The target is a bacterial DUF4440 domain-containing protein.

Target sequence: MQDLIELENQGWQALTLVGEASKKFYSAVLHDDATIVFSGGIRISGKDKILESLATQPWKSFQIEDPQVISLSENARVFVYKVTAQREGSEPYVAFISSTYVLNNGTWKLILHQQTPL

Starting minibinder sequence: MKLEEFLDKLEKEFKENEYVKELLGNAGGKANLFLELLFEAFKLYKDAKELIKAAKRYRKDLRAFAFFFFSIPGENFDKFADIVIERIEEYAN

Predicted starting complex, target first:
């Protein structure tokens, strides 16, 4: 079984690198029908649009806290956590995050990602 | 003019507006996607007064969205948001 905490952490590590790393990682991990939901009525629908939305400025650091994995079935799980992330020259970003993964042909794919900024 | 039609026209105007492009400059080639996603959120509202209330209520969240996904600095977002609210207020009056 793939460790979803490790998978989510690998995604954040990719976001600390220049843009090609994050695009490569999420090209492999995103479900074709993935959706990102962000407060304020923002919805980014579909793998291609999500990949297009990846920021060019890397994060300097991040910390994942209070992790919780919720098993919906053998084939569907939700990882819930708090993140604190820092970009150079700005205040920290703090949010509660949920990431829903589904098992697709033996591989966990990210299908829903929600952020609630604090 | 209906709110949705106004919003479509405003989005198109902003995609071509030099000052707006400058404010969103850190988004680079992704500035049009930022505007698209933002204006999709605005279309959840059919009433301009409700949209103005929501834009003010969620301004901090939308500021975080612009920063997280598009690297738009908070100061630039604040100037952009003031323009957006002013334009919707003008439409509503």
């Amino acid at each position: 079984m793939q460790d979803l905490i490790e998978l989510e952490n690998q995604g954040w590590q990719a976001l600390t690198l220049v843009g090609e790393a994050s695009k490569k990682f999420y090209s492999a991990v995103l479900h074709d029908d993935a959706t990102i939901v962000f407060s304020g009525g923002i919805r980014i629908s579909g793998k291609d649009k999500i990949l297009e939305s990846l920021a060019t400025q890397p994060w300097k650091s991040f910390q994942i806290e209070d992790p919780q994995v919720i098993s919906l079935s053998e084939n569907a799980r939700v990882f819930v956590y708090k993140v604190t992330a820092q970009r150079e020259g700005s205040e920290p970003y703090v949010a509660f995050i949920s990431s829903t993964y589904v098992l697709n042909n033996g591989t966990w794919k990210l299908i829903l990602h929600q952020q609630t900024p604090l | 003019m209906k709110l949705e039609e106004f919003l479509d026209k405003l989005e198109k105007e902003f995609k071509e507006n030099e000052y707006v492009k400058e404010l969103l400059g850190n988004a680079g080639g992704k500035a049009n996607l930022f505007l698209e996603l933002l204006f999709e959120a605005f279309k959840l509202y059919k009433d301009a007064k409700e949209l103005i209330k929501a834009a003010k209520r969620y301004r901090k969240d939308l500021r975080a969205f612009a920063f997280f996904f598009f690297s738009i600095p908070g100061e630039n977002f604040d100037k952009f948001a003031d323009i957006v609210i002013e334009r919707i207020e003008e439409y509503a009056n």

All structures and binding effects described here are computed predictions, not experimental measurements.

## Round 1: Position 62

True or false: does changing the binder's leucine 62 to tyrosine weaken binding relative to the starting design, our first baseline?

Prediction: False; modelled binding is roughly equal.

Leu62, in the binder's helix 4, rests against the target's Gly40 and Ile42. Tyrosine keeps both contacts and adds a hydrogen bond to the Gly40 backbone. That bond may only repay the cost of taking polar groups out of water. The baseline stays.

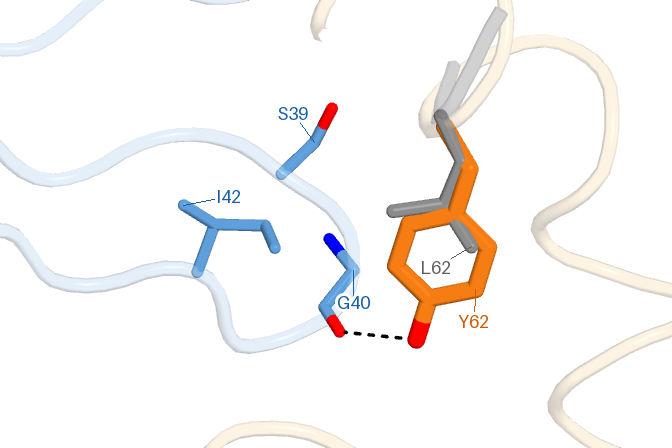
Leucine 62 to tyrosine, with the old side chain in gray, the new one in orange and target residues Ser39, Gly40 and Ile42 in blue. Here and below, any dashes link polar atoms that lie close in one sampled model; the description keeps to bonds found in a majority of the models.

## Round 2: Position 41

Is the binder likely to gain or lose affinity with alanine 41 to leucine?

Prediction: It is likely to lose affinity.

Ala41, in helix 3, touches the target's Gly41. Leucine also reaches target Ile42, and binder Asp61 picks up target Gly40. The added contacts do not explain the loss, though a small side chain may fit better so close to the target's backbone. Alanine stays.

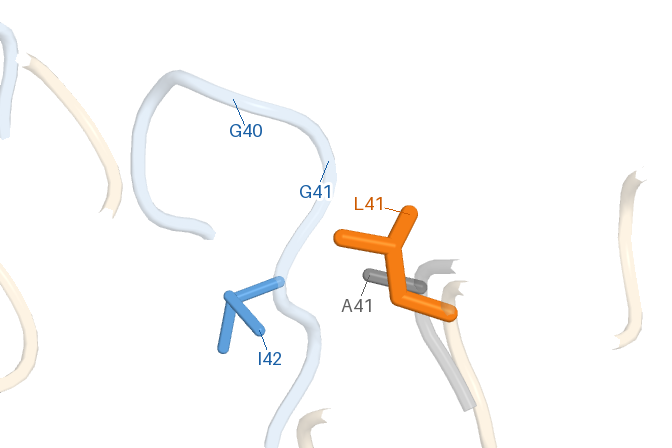
Alanine 41 to leucine, beside target Gly40, Gly41 and Ile42.

## Round 3: Position 67

Is binding lost on changing the binder's phenylalanine 67 to tryptophan?

Prediction: No, the model favors the variant.

Both residues, in helix 4, lie against the target's Arg87 and hydrogen-bond to it through their backbone. Tryptophan also reaches target Ser90, suggesting that its larger ring system covers this surface more fully. Trp67 enters the baseline.

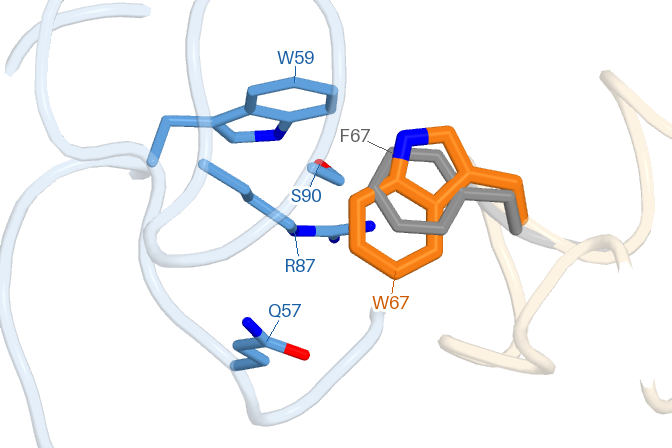
Phenylalanine 67 to tryptophan, with target Gln57, Trp59, Arg87 and Ser90.

## Round 4: Position 61

Would aspartate 61 to leucine tighten or loosen the binder's grip?

Prediction: It is expected to loosen it greatly.

In the baseline, Asp61 of helix 4 touches the target's Ser39 and Pro117 and hydrogen-bonds to Ser39. Leucine touches both but cannot make that bond. A greasy side chain plausibly suits the serine hydroxyl poorly, shielding it without offering a partner. Aspartate is kept.

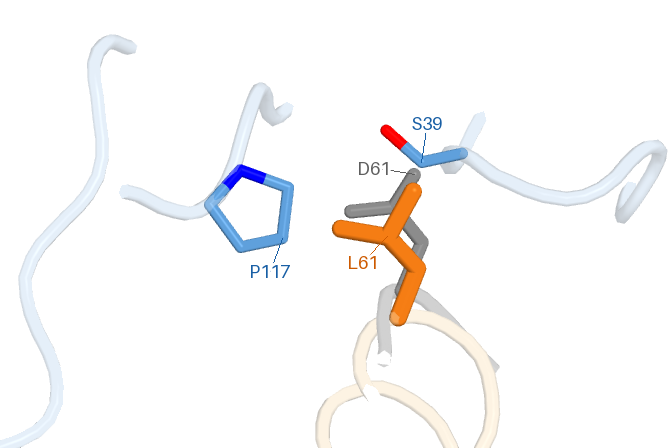
Aspartate 61 to leucine, next to target Ser39 and Pro117.

## Round 5: Positions 62, 70 and 71

Would a binder with leucine 62 to proline, phenylalanine 70 to leucine and serine 71 to alanine outcompete the baseline?

Prediction: No, it would plausibly lose by a wide margin.

Proline gives up the contacts with target Gly40 and Ile42. Position 70 still only grazes target Ser53 and Ala55, while loop position 71 loses faint contacts with target Gln57 and Arg87. Proline's tendency to break helices makes it a suspect, but its effect is not isolated. None of the edits is kept.

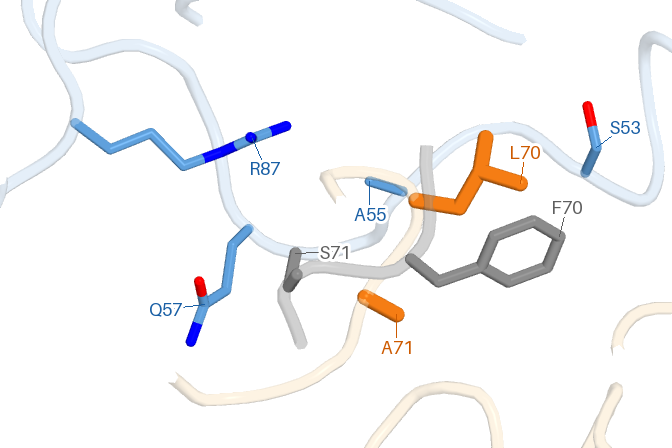
Serine 71 to alanine and phenylalanine 70 to leucine, with target Ser53, Ala55, Gln57 and Arg87.

## Round 6: Positions 41, 61 and 65

Is a binder combining alanine 41 to leucine, aspartate 61 to isoleucine and phenylalanine 65 to leucine worth pursuing?

Prediction: No, its computed binding is far worse.

In the baseline, Ala41 meets target Gly41, Asp61 bonds to target Ser39, and Phe65 of helix 4 lies on target Phe38 and Ile42. The variant cannot be placed reliably on the target, so its contacts are unknown. Rounds 2 and 4 cast suspicion on the first two edits, leaving the cost of the third unclear. The baseline stands.

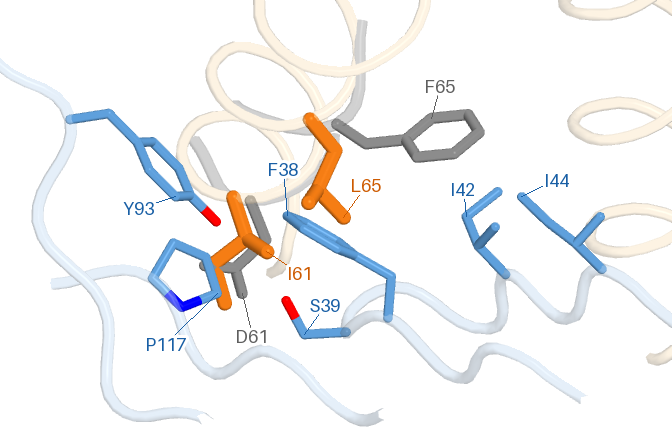
Aspartate 61 to isoleucine and phenylalanine 65 to leucine, overlaid on the earlier design's pose near target Phe38, Ser39, Ile42 and Pro117.

## Round 7: Positions 60, 62 and 70

True or false: does the binder hold less tightly with lysine 60 to methionine, leucine 62 to alanine and phenylalanine 70 to histidine?

Prediction: True, it is modelled to bind much less tightly.

Along helix 4, Met60 loses a faint contact with target Leu118, Ala62 leaves target Gly40 and only brushes Ile42, and His70 settles against target Ser53. Binder Leu44 and Ala64 also lose contacts. Lost bulk at 62 may matter, although the edits cannot be separated. All are dropped.

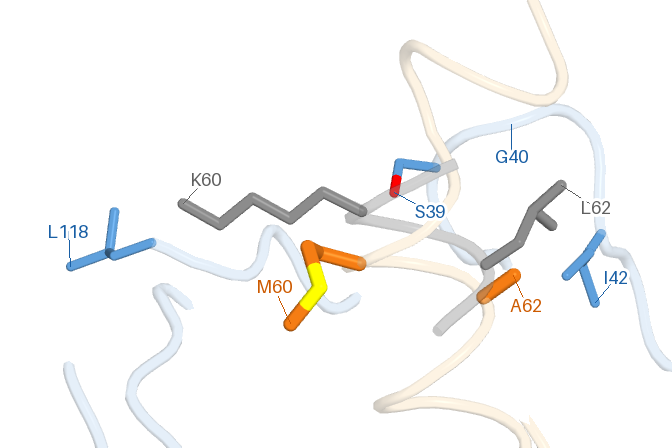
Leucine 62 to alanine and lysine 60 to methionine, with target Ser39, Gly40, Ile42 and Leu118.

## Round 8: Positions 62 and 67

Should we expect the binder to gain or lose affinity with leucine 62 to phenylalanine and tryptophan 67 to phenylalanine?

Prediction: Affinity is likely to fall.

Phe62 keeps leucine's contacts with target Gly40 and Ile42. Phe67 retains target Arg87 and Ser90 and also touches Trp59, so the contacts offer no clear explanation. Undoing the gain of round 3 is one plausible cause. The baseline is unchanged.

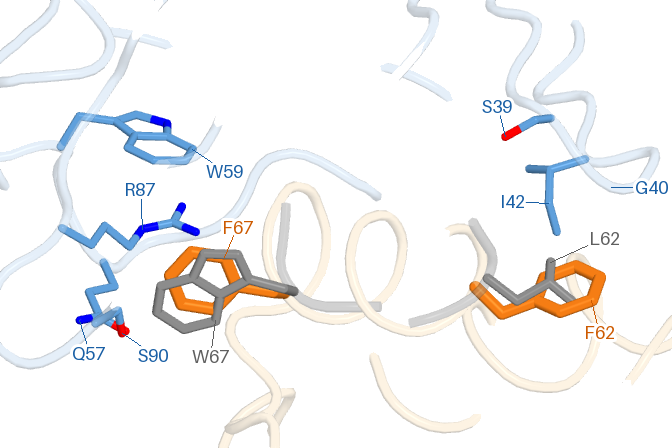
Tryptophan 67 to phenylalanine and leucine 62 to phenylalanine, with target Gly40, Ile42, Trp59, Arg87 and Ser90.

## Round 9: Positions 58 and 68

Is binding lost with the binder edits tyrosine 58 to phenylalanine and phenylalanine 68 to methionine?

Prediction: No, it is preserved in the model.

In helix 4, position 58 touches target Gly40 with or without its hydroxyl. Met68 occupies the same pocket as Phe68, formed by target Trp12, Trp59, Tyr93 and Gln115, and keeps the backbone hydrogen bond to target Arg87. Flexible, nonpolar methionine apparently can stand in for a ring here. Neither edit is adopted.

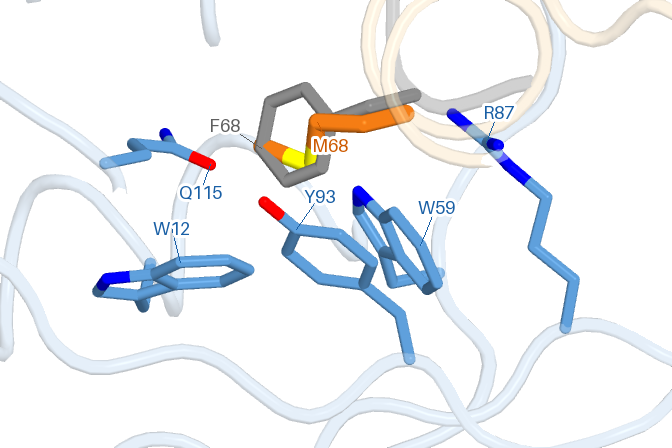
Phenylalanine 68 to methionine, among target Trp12, Trp59, Arg87, Tyr93 and Gln115.

## Round 10: Positions 30 and 71

Would lysine 30 to arginine and serine 71 to aspartate tighten or loosen the binder's grip?

Prediction: They are expected to tighten it.

Arg30, in helix 3, keeps lysine's hydrogen bond to the backbone of target Leu54 and adds contact with Glu52. Where Ser71 only skimmed the target, Asp71 nestles against its Ala55 and Gln57, hydrogen-bonds to Thr56 and the backbones of Thr56 and Gln57, and forms a salt bridge with Arg87. Binder Trp67 also gains target Trp59 and Tyr93.

A carboxylate seems well matched to these hydrogen-bond donors and the positive charge beside them, but the credit belongs to the pair of edits. Both join the baseline.

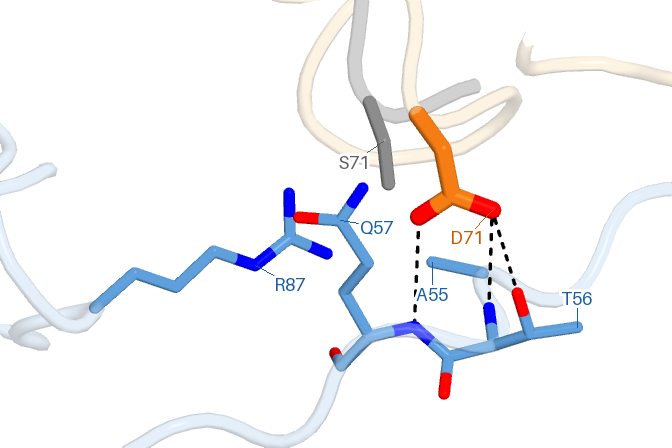
Serine 71 to aspartate, with target Ala55, Thr56, Gln57 and Arg87.

## Round 11: Positions 23 and 81

Would a binder with leucine 23 to isoleucine and alanine 81 to methionine outcompete the baseline?

Prediction: Plausibly not; they look evenly matched.

These positions, in helices 2 and 5, make no lasting target contact before or after. Binder Asp61 loses its hydrogen bond to target Ser39 and its contact with Pro117, a caution against blaming round 4 on that bond alone. The baseline stays.

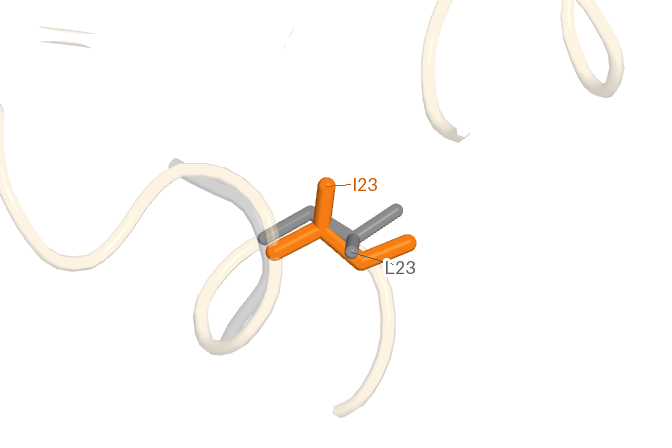
Leucine 23 to isoleucine, with no target residue near enough to draw.

## Round 12: Positions 41, 62 and 68

Is it worth pursuing a binder with alanine 41 to histidine, leucine 62 to glutamate and phenylalanine 68 to arginine?

Prediction: No, predicted binding is far weaker.

His41 gains hydrogen bonds to the backbones of target Gly40 and Gly41, but Glu62 loses target Ile42 and scarcely reaches Gly40. Arg68 bonds to the backbone of target Glu91, yet gives up Trp12 and Gln115 and brings its positive charge close to the target's Arg87. Putting charges into nonpolar sites probably costs more than the new bonds return. All three edits are discarded.

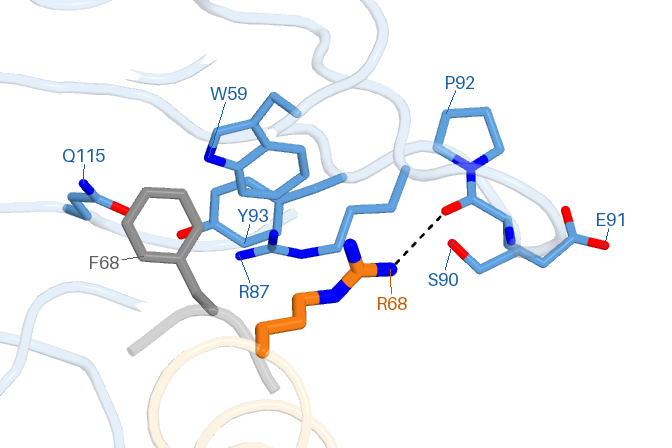
Phenylalanine 68 to arginine, with target Trp59, Arg87, Glu91, Tyr93 and Gln115.

## Round 13: Positions 10 and 64

True or false: do leucine 10 to tyrosine and alanine 64 to lysine weaken the binder's hold?

Prediction: False; computed binding is about the same.

Position 10, in helix 1, stays off the interface. In helix 4, Ala64 lightly brushes target Phe38, Tyr93 and Pro117, whereas lysine lies against Tyr93 and hydrogen-bonds to the backbone of target Leu118. Meanwhile binder Leu62 loses target Gly40 and binder Trp67 loses target Tyr93, so gains and losses may cancel. The baseline holds.

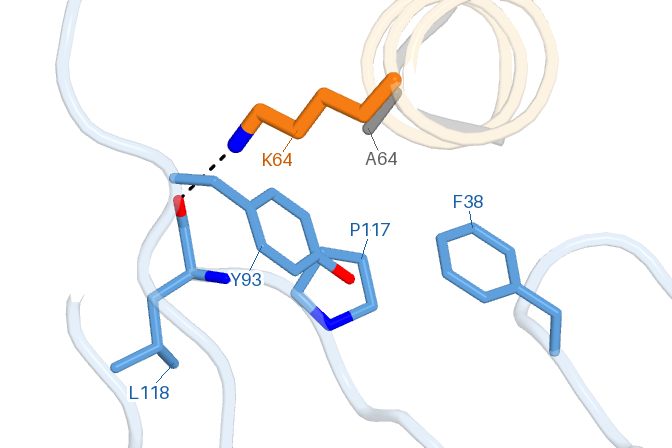
Alanine 64 to lysine, near target Phe38, Tyr93, Pro117 and Leu118.

## Round 14: Positions 30, 65 and 67

Is the binder likely to gain or lose affinity with arginine 30 to valine, phenylalanine 65 to tryptophan and tryptophan 67 to glycine?

Prediction: A loss of affinity is expected.

Val30 lacks the hydrogen bond to target Leu54 and hardly meets Glu52. Trp65 keeps target Phe38 and Ile42 but loses Ile44. Gly67 retains its backbone bond to target Arg87, with no side chain to cover Trp59, Arg87, Ser90 and Tyr93. Any of these losses could contribute, and no edit is kept.

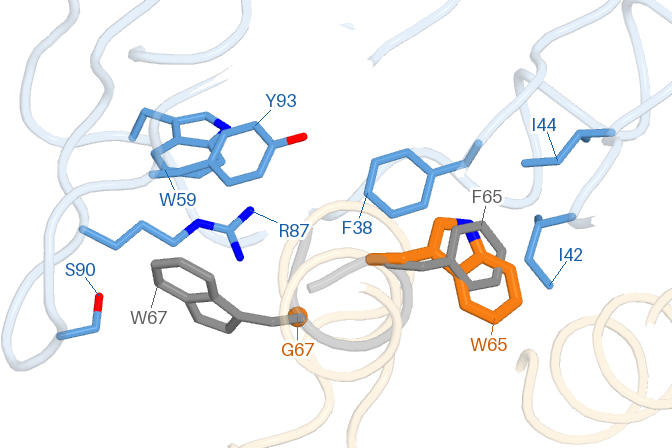
Tryptophan 67 to glycine and phenylalanine 65 to tryptophan, with target Phe38, Ile42, Ile44, Trp59, Arg87, Ser90 and Tyr93.

## Round 15: Positions 33, 41 and 58

Is binding lost with the binder edits leucine 33 to alanine, alanine 41 to valine and tyrosine 58 to histidine?

Prediction: Yes, modelled binding declines sharply.

Leu33, in helix 3, spans Lys49, Glu52 and Ser53 on a target helix; alanine reaches only Glu52. Val41 adds target Ile42, as leucine did in round 2, and His58 stays on target Gly40. Binder Asp61 and Asp71 also lose hydrogen bonding. Thinner packing at 33 and crowding at 41 may both contribute. The baseline remains.

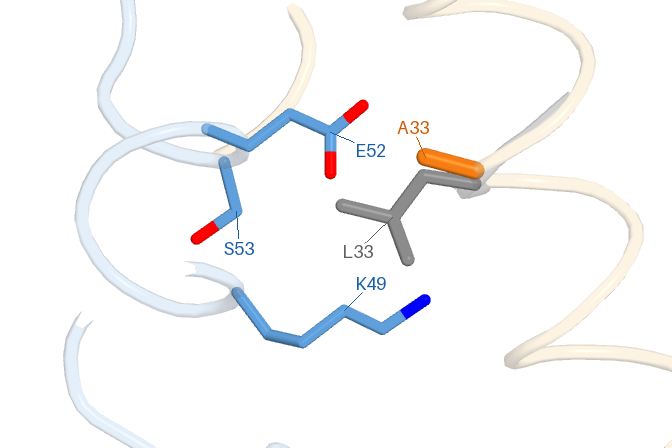
Leucine 33 to alanine, facing target Lys49, Glu52 and Ser53.

## Round 16: Position 58

Would tyrosine 58 to aspartate tighten or loosen the binder's grip?

Prediction: Neither, most likely.

Both side chains touch the target's Gly40. Since a small acid does about as well as a large ring, this contact appears to demand little of the side chain. Tyrosine stays in the baseline.

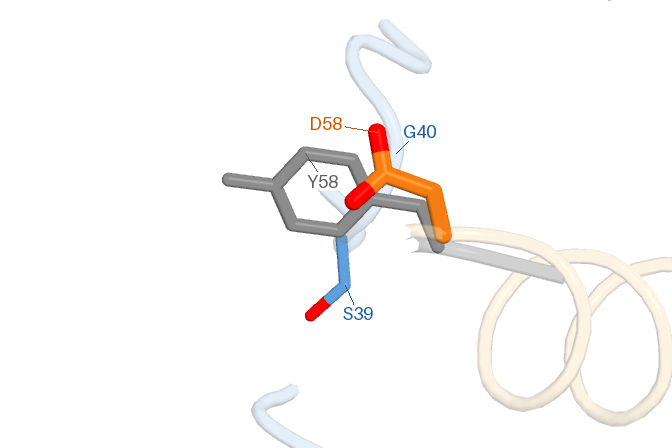
Tyrosine 58 to aspartate, beside target Ser39 and Gly40.

## Round 17: Positions 44, 60 and 67

Would a binder with leucine 44 to isoleucine, lysine 60 to phenylalanine and tryptophan 67 to phenylalanine outcompete the baseline?

Prediction: No, it would plausibly lose.

Ile44, in helix 3, sits more firmly on target Gly41, and Phe60 turns a glancing contact with target Leu118 into packing against Pro117 and Leu118. Phe67, however, loses target Tyr93. The result fits a preference for tryptophan at 67, though the other edits may share the blame. None is carried forward.

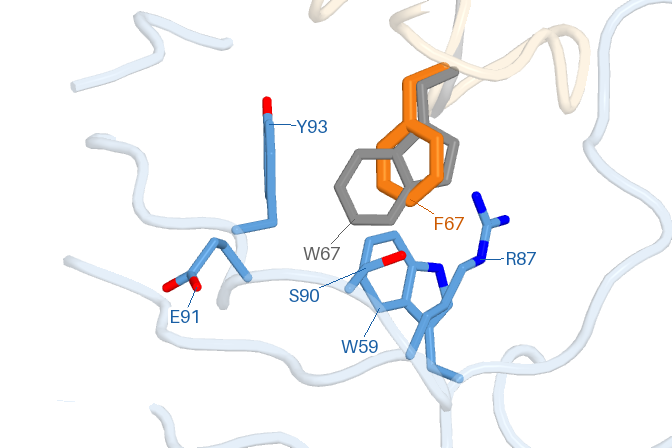
Tryptophan 67 to phenylalanine, with target Trp59, Arg87, Ser90, Glu91 and Tyr93.

## Round 18: Positions 22, 58 and 64

Is a binder with glutamate 22 to arginine, tyrosine 58 to aspartate and alanine 64 to lysine worth pursuing?

Prediction: Yes, it is computed to bind better.

Position 22, in helix 2, has no lasting target contact either way, and Asp58 stays on target Gly40. Lys64 reaches beyond alanine's faint contacts to bond with the backbone of target Leu118, this time lying against Pro117. Asp58 was neutral alone, as was Lys64 alongside Tyr10, so the gain may come from the combination or from an indirect effect of Arg22. All three enter the baseline.

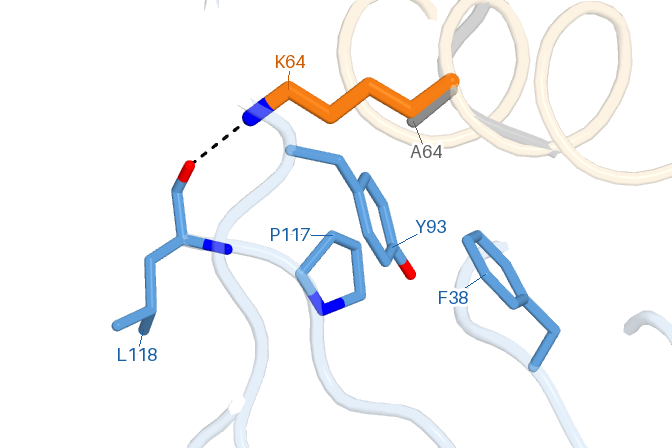
Alanine 64 to lysine, with target Phe38, Tyr93, Pro117 and Leu118.

## Round 19: Position 38

True or false: does leucine 38 to lysine make the binder hold less tightly than the baseline?

Prediction: True, its predicted hold is far weaker.

Leu38, in helix 3, only grazes target Ile42, and lysine makes no stable target contact. Yet the binder shifts on the target: its Arg30 loses target Glu52, and its Phe68 loses target Trp12 and Gln115. The leucine may support the helix packing that positions these residues. The edit is dropped.

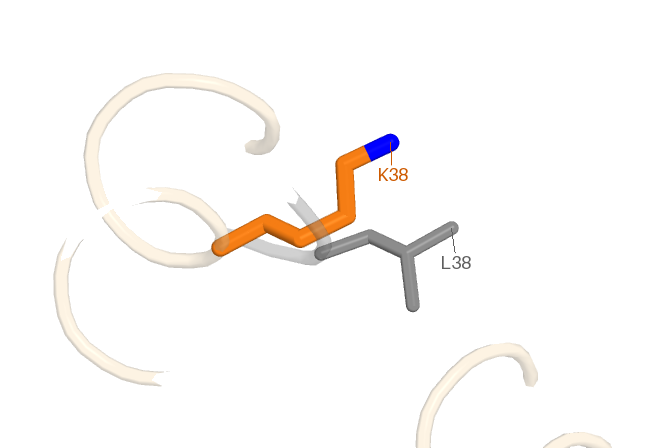
Leucine 38 to lysine, with the old binder overlaid on the new pose and no target residue near enough to draw.

## What the target wants

The best design is the baseline from round 18, predicted to bind far better than the start, with a confidently modelled interface. Its new residues are Arg22, Arg30, Asp58, Lys64, Trp67 and Asp71.

Final sequence: MKLEEFLDKLEKEFKENEYVKRLLGNAGGRANLFLELLFEAFKLYKDAKELIKAAKRDRKDLRKFAWFFFDIPGENFDKFADIVIERIEEYAN

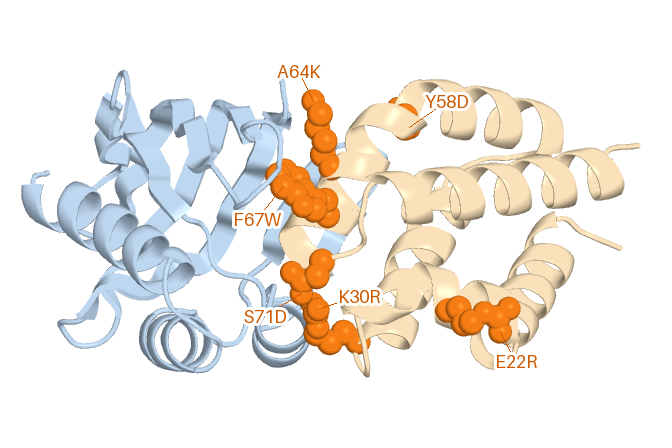
The final complex, with the target in pale blue, the binder in pale orange and side chains that differ from the start as orange spheres.

The predictions favor a nonpolar core on binder helix 4. Phe65 and Phe69 cover the target's strands around Phe38 and Ile44, though Phe69 is never varied. Binder position 68 suits phenylalanine, or apparently methionine, in the pocket lined by target Trp12, Trp59 and Tyr93. Position 62 accepts leucine or tyrosine, and 67 prefers tryptophan, the only gain traced to a single edit. On binder helix 3, the favored pattern is leucine at 33 and 38 and a small alanine at 41.

Around this core, the predictions favor polar side chains with partners: binder Asp61 by target Ser39, and binder Asp71 by target Thr56, Gln57 and Arg87. Binder Arg30 and Lys64 reach the target's backbone, although they, like Asp71, help only in combined edits. Binder position 58 is permissive.

The modelled outcomes argue against leucine at binder positions 41 and 61, and lysine at 38. Less directly, they discourage proline, alanine or glutamate at 62, arginine at 68, and trimming the side chains at 33 or 67. Extra contacts alone do not ensure better predicted binding, and a residue that hardly meets the target can still matter greatly.